Shaping an antibody against a Thoeris anti-defense 2-like protein

An arginine projects from a loop of the target, with a phenylalanine beside it and an asparagine-rich loop nearby. This is the antibody's site on a Thoeris anti-defense 2-like domain-containing protein from Leptotrichiaceae. Every structure and binding effect described here comes from computation, with no laboratory measurement behind it.

The target sequence is: MTFSEAFTIIREDGAKAMRLPKWNNDVRVKVQNLDGTLCNTHPYLYVESRFGRVPWIPNYVELFAKEWEIV

The starting antibody Fv is: VH: EVQLVESGGGVVQPGGSLRLSCVASGFTVRNSVMNWVRQAPGKGLEWVAFVAVDPDEKYYAESVRGRFTISRDDSKNTVFLQMDSLRPEDTAIYYCAKTIDPEETRFGGYAFAHWGQGTLVTVSS VL: QSALTQPASVSGSPGQSITISCTGTSSNTIDKVAVSWYRQHPGEAPKAIIFDDSKRPSGISNRFSGSKFGNTASLTISGLQAEDEADYYCAAELSIEKYLFGGGTKVTVL

Backbone model:
Amino acid sequence: MTFSEAFTIIREDGAKAMRLPKWNNDVRVKVQNLDGTLCNTHPYLYVESRFGRVPWIPNYVELFAKEWEIV
Amino acid sequence: EVQLVESGGGVVQPGGSLRLSCVASGFTVRNSVMNWVRQAPGKGLEWVAFVAVDPDEKYYAESVRGRFTISRDDSKNTVFLQMDSLRPEDTAIYYCAKTIDPEETRFGGYAFAHWGQGTLVTVSS
Amino acid sequence: QSALTQPASVSGSPGQSITISCTGTSSNTIDKVAVSWYRQHPGEAPKAIIFDDSKRPSGISNRFSGSKFGNTASLTISGLQAEDEADYYCAAELSIEKYLFGGGTKVTVL
Repeated sequence: MTFSEAFTIIREDGAKAMRLPKWNNDVRVKVQNLDGTLCNTHPYLYVESRFGRVPWIPNYVELFAKEWEIV
Repeated sequence: EVQLVESGGGVVQPGGSLRLSCVASGFTVRNSVMNWVRQAPGKGLEWVAFVAVDPDEKYYAESVRGRFTISRDDSKNTVFLQMDSLRPEDTAIYYCAKTIDPEETRFGGYAFAHWGQGTLVTVSS
Repeated sequence: QSALTQPASVSGSPGQSITISCTGTSSNTIDKVAVSWYRQHPGEAPKAIIFDDSKRPSGISNRFSGSKFGNTASLTISGLQAEDEADYYCAAELSIEKYLFGGGTKVTVL
């Protein structure tokens, strides 16, 4: 599916994540919604992996990919 | 310079225990994904275990699960492998290895970028 | 089987190109996961030479190239030199607790 289709799904369901098939098995993009803390005052996307959680800074190859999967 | 130095290998009987150490320099194990990989004499490579950046996230090959425990001491920049209930098939050179940093891979593979020289474990009666 | 399939040996003359294959099994396919390659000289630790199917770590000669088509990955060594004589292993992470190596290929420089 496209980025916009996948993003719509994970934006509406915080239990879900999205990933590209070529990424390492534990890598996924998730939405951080508002949680009432001063750290999370606006929604953002982050990458979760064995290296922890970091804000996702996409590139155009990723944004225009058609192979996004929901996990 | 990135260096990994393993120690603690030796000769033990089946059912025995050993604790391997891997002292790192040139980088911080706290921010790294660290692995043990073994190689039986004259044989190929076998991944054994890794510990994630979160020290409570530990993963093991099926052949060692329940017998081996990976851990680390961030204050000593050291990774450990506790090996219990040792079997003759655990005889190998044990390497400590650092997973390639995510900035270099853009999520495209977990290669082992740096390796130590290994420590020999022999399990025989 | 618990190993990716590699030929036991490959040989070539100095200056030639050689290719080492790495094929997944039916239960351990590699078409959708990244493949890495390691070189091991006798008595030494392995060294990563390819990651993410085709990328080279810093300091690795461009004589080494990687590719993957379907369930088979390939390492090509161009301009073969005596120092390339070593064992070569492919590897892939099939799941978080399953990092699988190939059986290894001994490269001989004639």

Residues are numbered sequentially along each chain, without an antibody numbering scheme. Initially, heavy-chain Val33, Phe50, Ala52 and Val53 gather around target Arg50 and Phe51, while the heavy-chain CDR3 loop reaches target Asn24 and Glu62. Each trial modifies the reference, meaning the best design so far, and is compared with it.

What happens on changing light-chain Leu94 to Ile? The leucine's backbone hydrogen-bonds to target Asn25. Predicted binding is unchanged, so the reference stays. Isoleucine only grazes Asn25, which suggests that the lost bond contributes little.

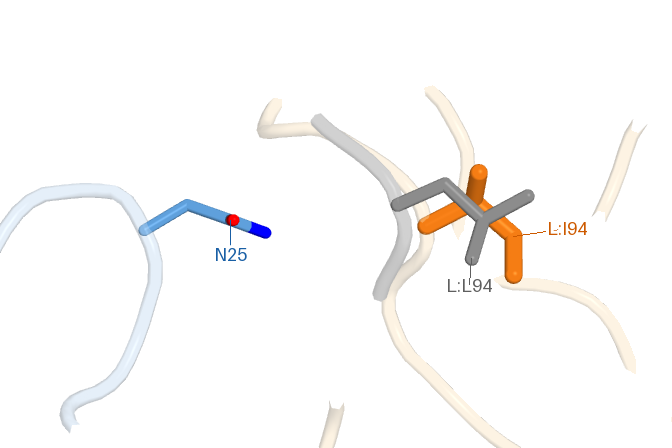
Light-chain Leu94 to Ile beside target Asn25, with the old side chain gray, the new one orange and target residues blue. These views use one predicted model apiece and draw its polar contacts as dashes; the description keeps to bonds found in a majority of the models.

How does light-chain Ile96 to Gln fare? The isoleucine brushes target Asn25, Asp26 and Arg50. The change is predicted to be tolerated, but is not kept. Glutamine is just as loosely engaged with Asp26 and Arg50, so its polar amide apparently adds little.

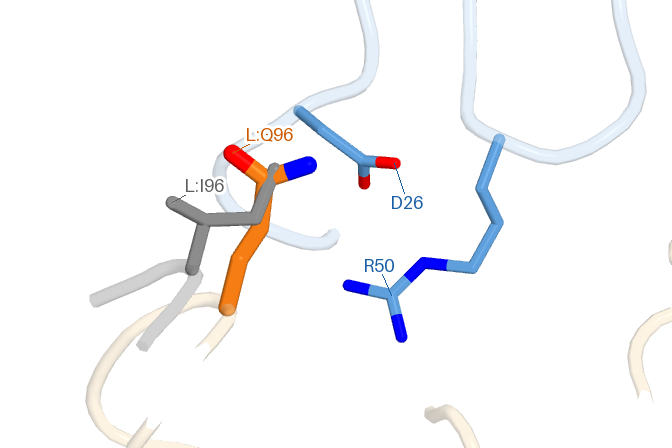
Light-chain Ile96 to Gln, with target Asp26 and Arg50.

What comes of heavy-chain Pro102 to Ile? The proline rests against target Phe51. Computed binding holds steady, and proline is retained. Isoleucine also lies against that ring, so another nonpolar side chain seems able to do the same job.

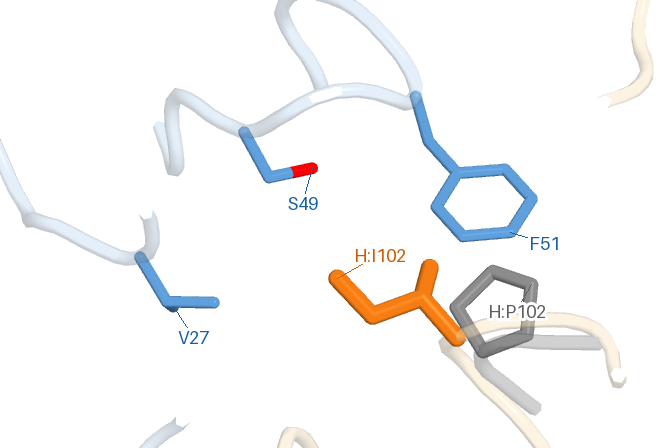
Heavy-chain Pro102 to Ile, with target Val27, Ser49 and Phe51.

What does light-chain Ile96 to Leu do? The isoleucine again starts in faint contact with target Asn25, Asp26 and Arg50. Predicted binding is unchanged, as is the reference. Leucine sits more closely against Asp26, but a hydrocarbon probably gains little from meeting a charged residue.

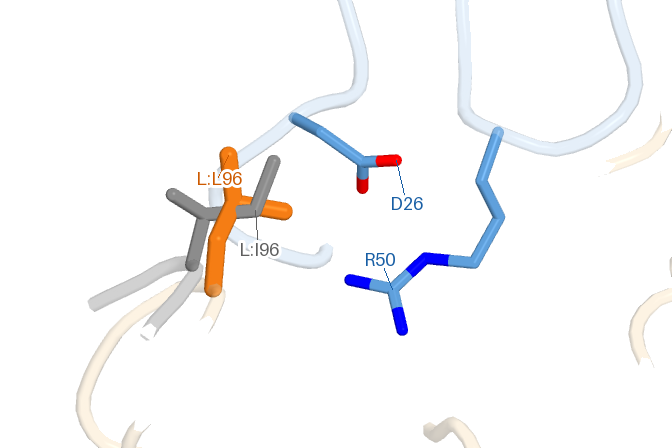
Light-chain Ile96 to Leu, with target Asp26 and Arg50.

What follows from combining heavy-chain Thr99 to Tyr, heavy-chain Gly108 to Tyr and light-chain Ser95 to Asp? The threonine contacts target Phe51, while the glycine and serine skim target Asn24 and Asn25, respectively. The modelled interaction gets stronger, and all three changes enter the reference.

Heavy-chain Tyr99 lies against target Arg50 and Phe51 and hydrogen-bonds to Arg50. Heavy-chain Tyr108 both presses on and hydrogen-bonds to target Trp23 and Glu62, and light-chain Asp95 bonds to target Asn25. Heavy-chain Phe107 trades its target Trp23 contact for Ser49 and Phe51. Tyrosine's ring and hydroxyl plausibly suit this mixed aromatic and charged surface, though no single change can be credited.

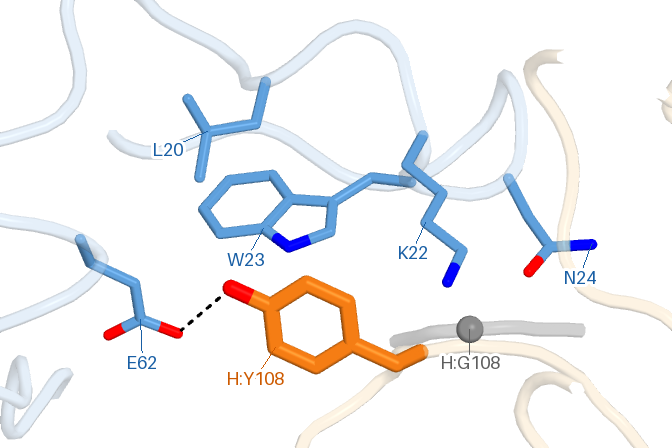
Heavy-chain Gly108 to Tyr, with target Leu20, Lys22, Trp23, Asn24 and Glu62.

What is the effect of light-chain Ala34 to Lys? The alanine just reaches target Lys22. Computed binding goes down, and alanine stays. The new lysine leans on Lys22, while hydrogen bonds from heavy-chain Tyr108 to target Trp23 and from heavy-chain Gly109 to target Asn24 disappear. Added bulk and neighboring positive charges may unsettle the heavy-chain loop.

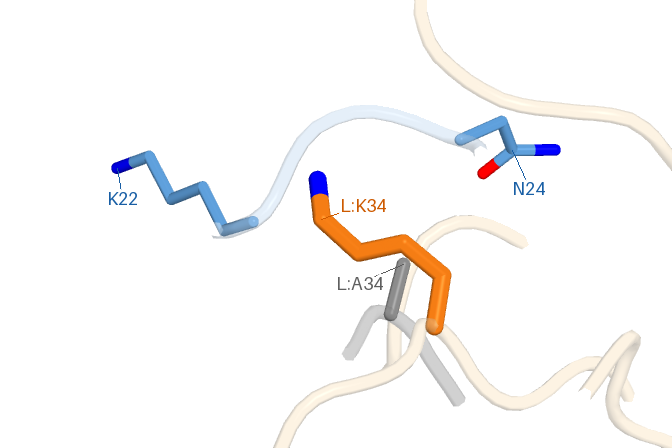
Light-chain Ala34 to Lys, with target Lys22 and Asn24.

How does the interface respond to light-chain Glu93 to Tyr? The glutamate forms a salt bridge with target Arg50 and hydrogen-bonds to Asn24, although it lies near the like-charged Asp26. Predicted binding is sharply reduced, so the change is dropped. Tyrosine contacts target Asn24, Asn25 and Arg50 and hydrogen-bonds to the arginine, but a neutral ring apparently cannot replace the charge pairing.

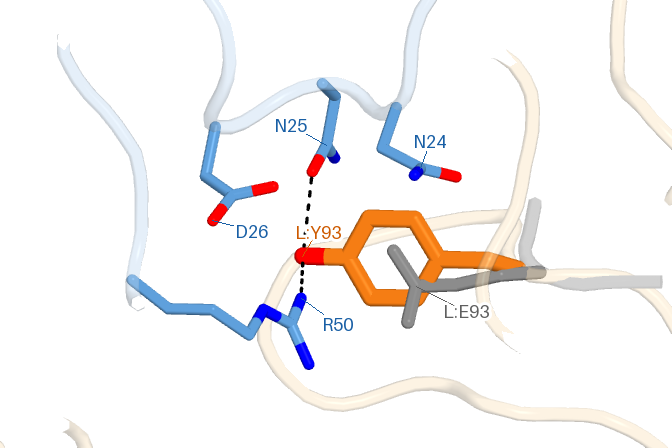
Light-chain Glu93 to Tyr, with target Asn24, Asn25, Asp26 and Arg50.

Where does heavy-chain Tyr110 to Leu lead? The tyrosine lies against target Asn24, Asp26, Arg50 and Phe51, with a hydrogen bond to Asp26. Predicted binding is improved, and this design becomes the reference. Leucine keeps all those neighbors except Asp26. Heavy-chain Phe107 regains target Trp23 and its backbone bonds to Asn24, while light-chain Glu93 and Asp95 lose bonds to target Asn24 and Asn25, respectively. A smaller, nonpolar side chain may let the loop seat better.

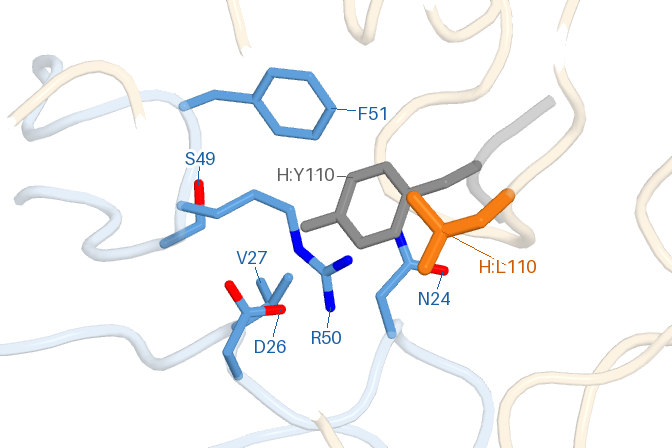
Heavy-chain Tyr110 to Leu, with target Asn24, Asp26, Val27, Ser49, Arg50 and Phe51.

What about light-chain Glu97 to Asp? The glutamate has no lasting contact with the target. The modelled interaction is about as strong as before, and the reference stands. Aspartate also stays clear of the target and preserves the charge, which probably explains the indifference.

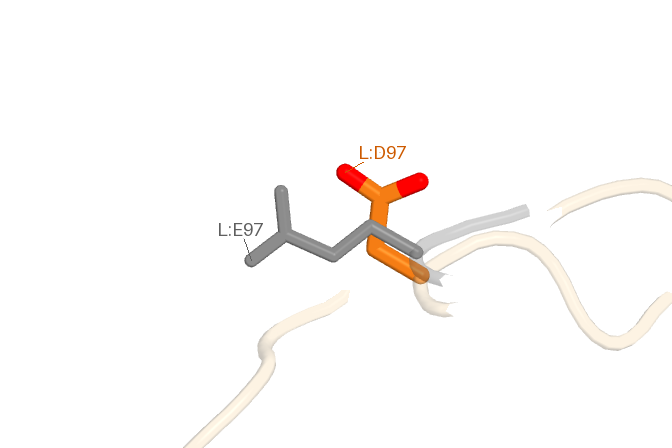
Light-chain Glu97 to Asp, with no target residue close enough to be drawn.

How do heavy-chain Tyr99 to Leu, heavy-chain Arg106 to Asn and light-chain Ile96 to Lys act together? The tyrosine engages target Arg50 and Phe51. The arginine makes a salt bridge with target Glu62, bonds to the Ile57 backbone and touches Asn59, while the isoleucine now rests on target Asp26. The set is predicted to be very damaging and is discarded.

Leucine keeps only Phe51, asparagine offers just a hydrogen bond to Glu62, and lysine touches Asp26 without a salt bridge. Weaker holds on target Arg50 and Glu62 are plausible causes, but their shares cannot be separated.

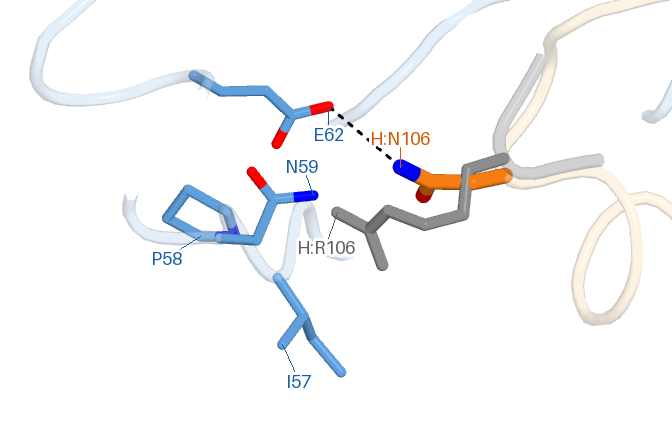
Heavy-chain Arg106 to Asn, with target Ile57, Pro58, Asn59 and Glu62.

What results from light-chain Lys32 to Tyr? The lysine makes glancing contact with target Pro21. Computed binding stays level, and the change is not adopted. Tyrosine merely skirts target Pro21 and Lys22, probably too distant for its ring to help.

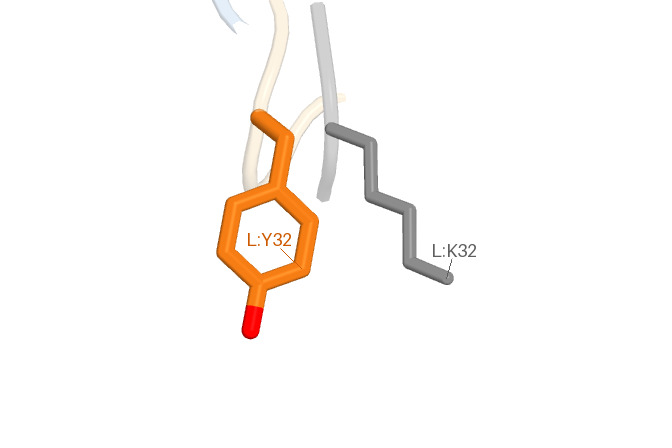
Light-chain Lys32 to Tyr, with no target residue close enough to be drawn.

How does light-chain Tyr99 to Glu turn out? This tyrosine makes no steady contact with the target. Computed binding goes up, and the glutamate joins the reference. It has no steady target contact either, and heavy-chain Arg106, Phe107 and Leu110 lose touch with target Asn59, Trp23 and Arg50, respectively. The contacts do not explain the gain.

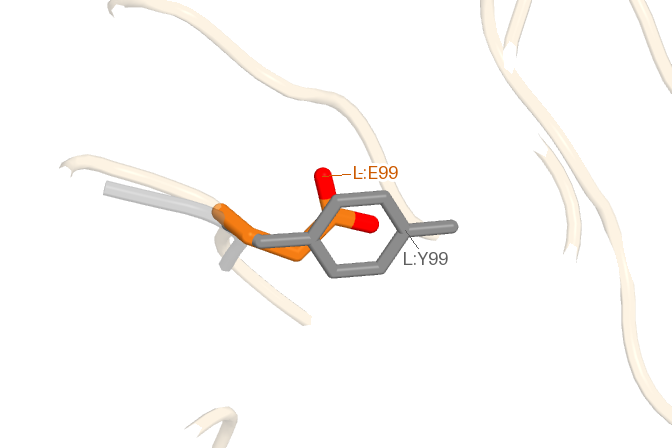
Light-chain Tyr99 to Glu, with no target residue close enough to be drawn.

What happens with heavy-chain Arg106 to His, heavy-chain Leu110 to Gln and light-chain Ile96 to Tyr combined? The arginine holds target Glu62 and the Ile57 backbone, the leucine meets target Asn24 and Phe51, and the isoleucine touches target Asp26. The modelled interaction gets much weaker, and none is kept.

Histidine hydrogen-bonds to Glu62 but loses the salt bridge and the Ile57 bond. Glutamine retains leucine's neighbors, and tyrosine only brushes target Asn25. Both sets that replace heavy-chain Arg106 suffer heavily, hinting that its reach and charge matter, though neither isolates it.

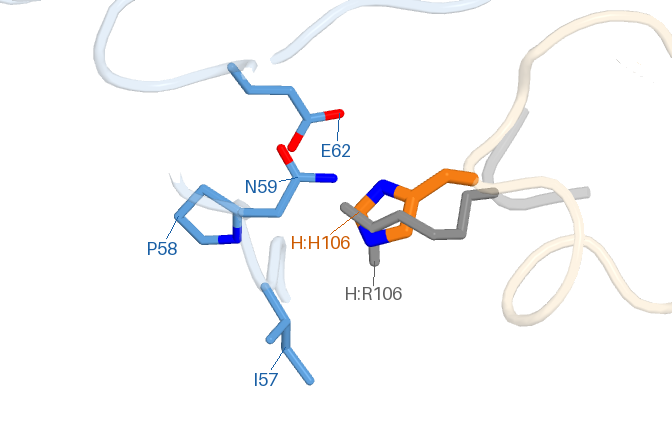
Heavy-chain Arg106 to His, with target Ile57, Pro58, Asn59 and Glu62.

What does heavy-chain Pro102 to Glu bring? The proline still lies against target Phe51. Predicted binding is reduced, so proline remains. Glutamate finds no stable partner, and heavy-chain Arg106 leaves target Ile57 and Glu62 for Asn24 and Phe51. Since isoleucine is tolerated here, the likely problem is exchanging a nonpolar contact for a charge, more than losing proline's rigidity.

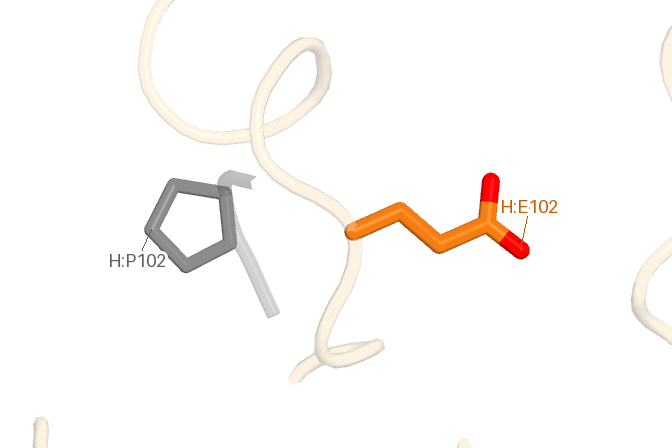
Heavy-chain Pro102 to Glu, with the old binder laid onto the new pose and no target residue close enough to be drawn.

How does heavy-chain Leu110 to His compare? The leucine nestles against target Asn24 and Phe51. Computed binding goes down, and leucine is kept. Histidine only grazes target Asn24 and Arg50, while heavy-chain Phe107 shifts from target Phe51 toward Trp23 and Trp56. With leucine also ahead of tyrosine, this pocket seems to prefer an aliphatic side chain to a polar ring.

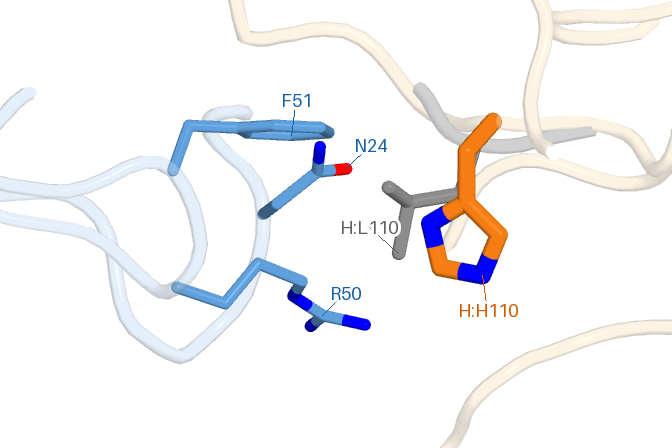
Heavy-chain Leu110 to His, with target Asn24, Arg50 and Phe51.

What is the result of heavy-chain Tyr108 to His? The tyrosine spans target Lys22, Trp23 and Glu62, hydrogen-bonding to the last two. The change is predicted to be damaging and is set aside. Histidine retains only the Trp23 contact, without the hydrogen bonds, so tyrosine's longer reach and hydroxyl probably matter.

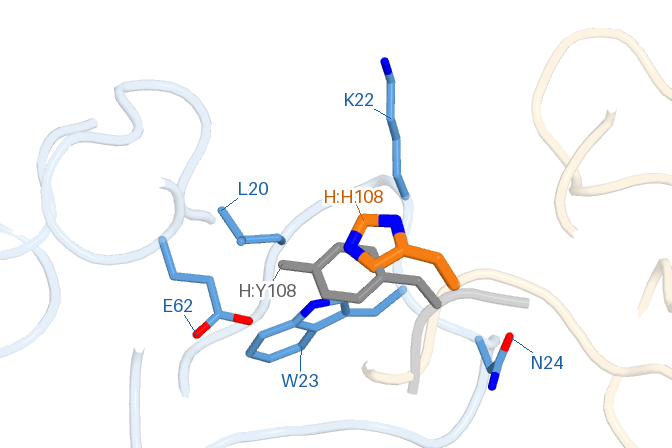
Heavy-chain Tyr108 to His, with target Leu20, Lys22, Trp23, Asn24 and Glu62.

What comes of joining heavy-chain Ala52 to Arg, heavy-chain Val53 to Trp and light-chain Leu94 to His? The alanine touches target Arg50, the valine touches target Phe51 and bonds backbone to backbone with Arg50, and the leucine now skims target Asn25. Predicted binding is greatly reduced, and the reference is retained.

The new arginine bonds to the target Ser49 backbone but sits against the like-charged Arg50. Tryptophan meets target Phe51 and Gly52 without valine's backbone bond, and histidine remains marginal. Light-chain Glu93 also loses its bonds to target Asn25. Crowding and repulsion may contribute, though no one change can be blamed.

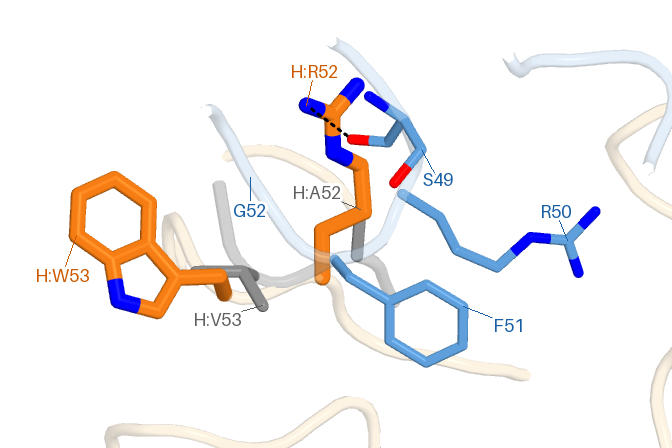
Heavy-chain Val53 to Trp and Ala52 to Arg, with target Ser49, Arg50, Phe51 and Gly52.

The best design overall carries heavy-chain Thr99 to Tyr, Gly108 to Tyr and Tyr110 to Leu, plus light-chain Ser95 to Asp and Tyr99 to Glu. Its predicted binding is greatly improved over the start, and its interface is modelled with confidence.

Its sequence is: VH: EVQLVESGGGVVQPGGSLRLSCVASGFTVRNSVMNWVRQAPGKGLEWVAFVAVDPDEKYYAESVRGRFTISRDDSKNTVFLQMDSLRPEDTAIYYCAKYIDPEETRFYGLAFAHWGQGTLVTVSS VL: QSALTQPASVSGSPGQSITISCTGTSSNTIDKVAVSWYRQHPGEAPKAIIFDDSKRPSGISNRFSGSKFGNTASLTISGLQAEDEADYYCAAELDIEKELFGGGTKVTVL

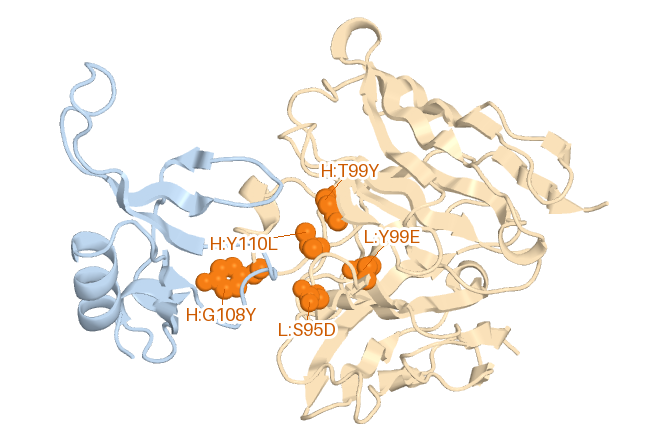
The final complex, with the target pale blue, the binder pale orange and side chains that differ from the start as orange spheres.

For this target, the predictions favor enclosing Arg50 and Phe51. Arg50 takes a negative partner at light-chain 93, and Phe51 suits nonpolar side chains at heavy-chain 102 and 110, with leucine preferred at 110. Heavy-chain Tyr108 bridges target Trp23 and Glu62. Light-chain Glu99 is also favored, for reasons unseen.

With less direct evidence, the predictions support heavy-chain Tyr99 against target Arg50 and Phe51, a long positive side chain at heavy-chain 106 for target Glu62, and compact residues at heavy-chain 52 and 53. Heavy-chain Phe107 and Gly109, never varied, anchor target Asn24 through their backbones. The models disfavor lysine at light-chain 34, tyrosine at light-chain 93, an acid at heavy-chain 102, and histidine at heavy-chain 108 or 110.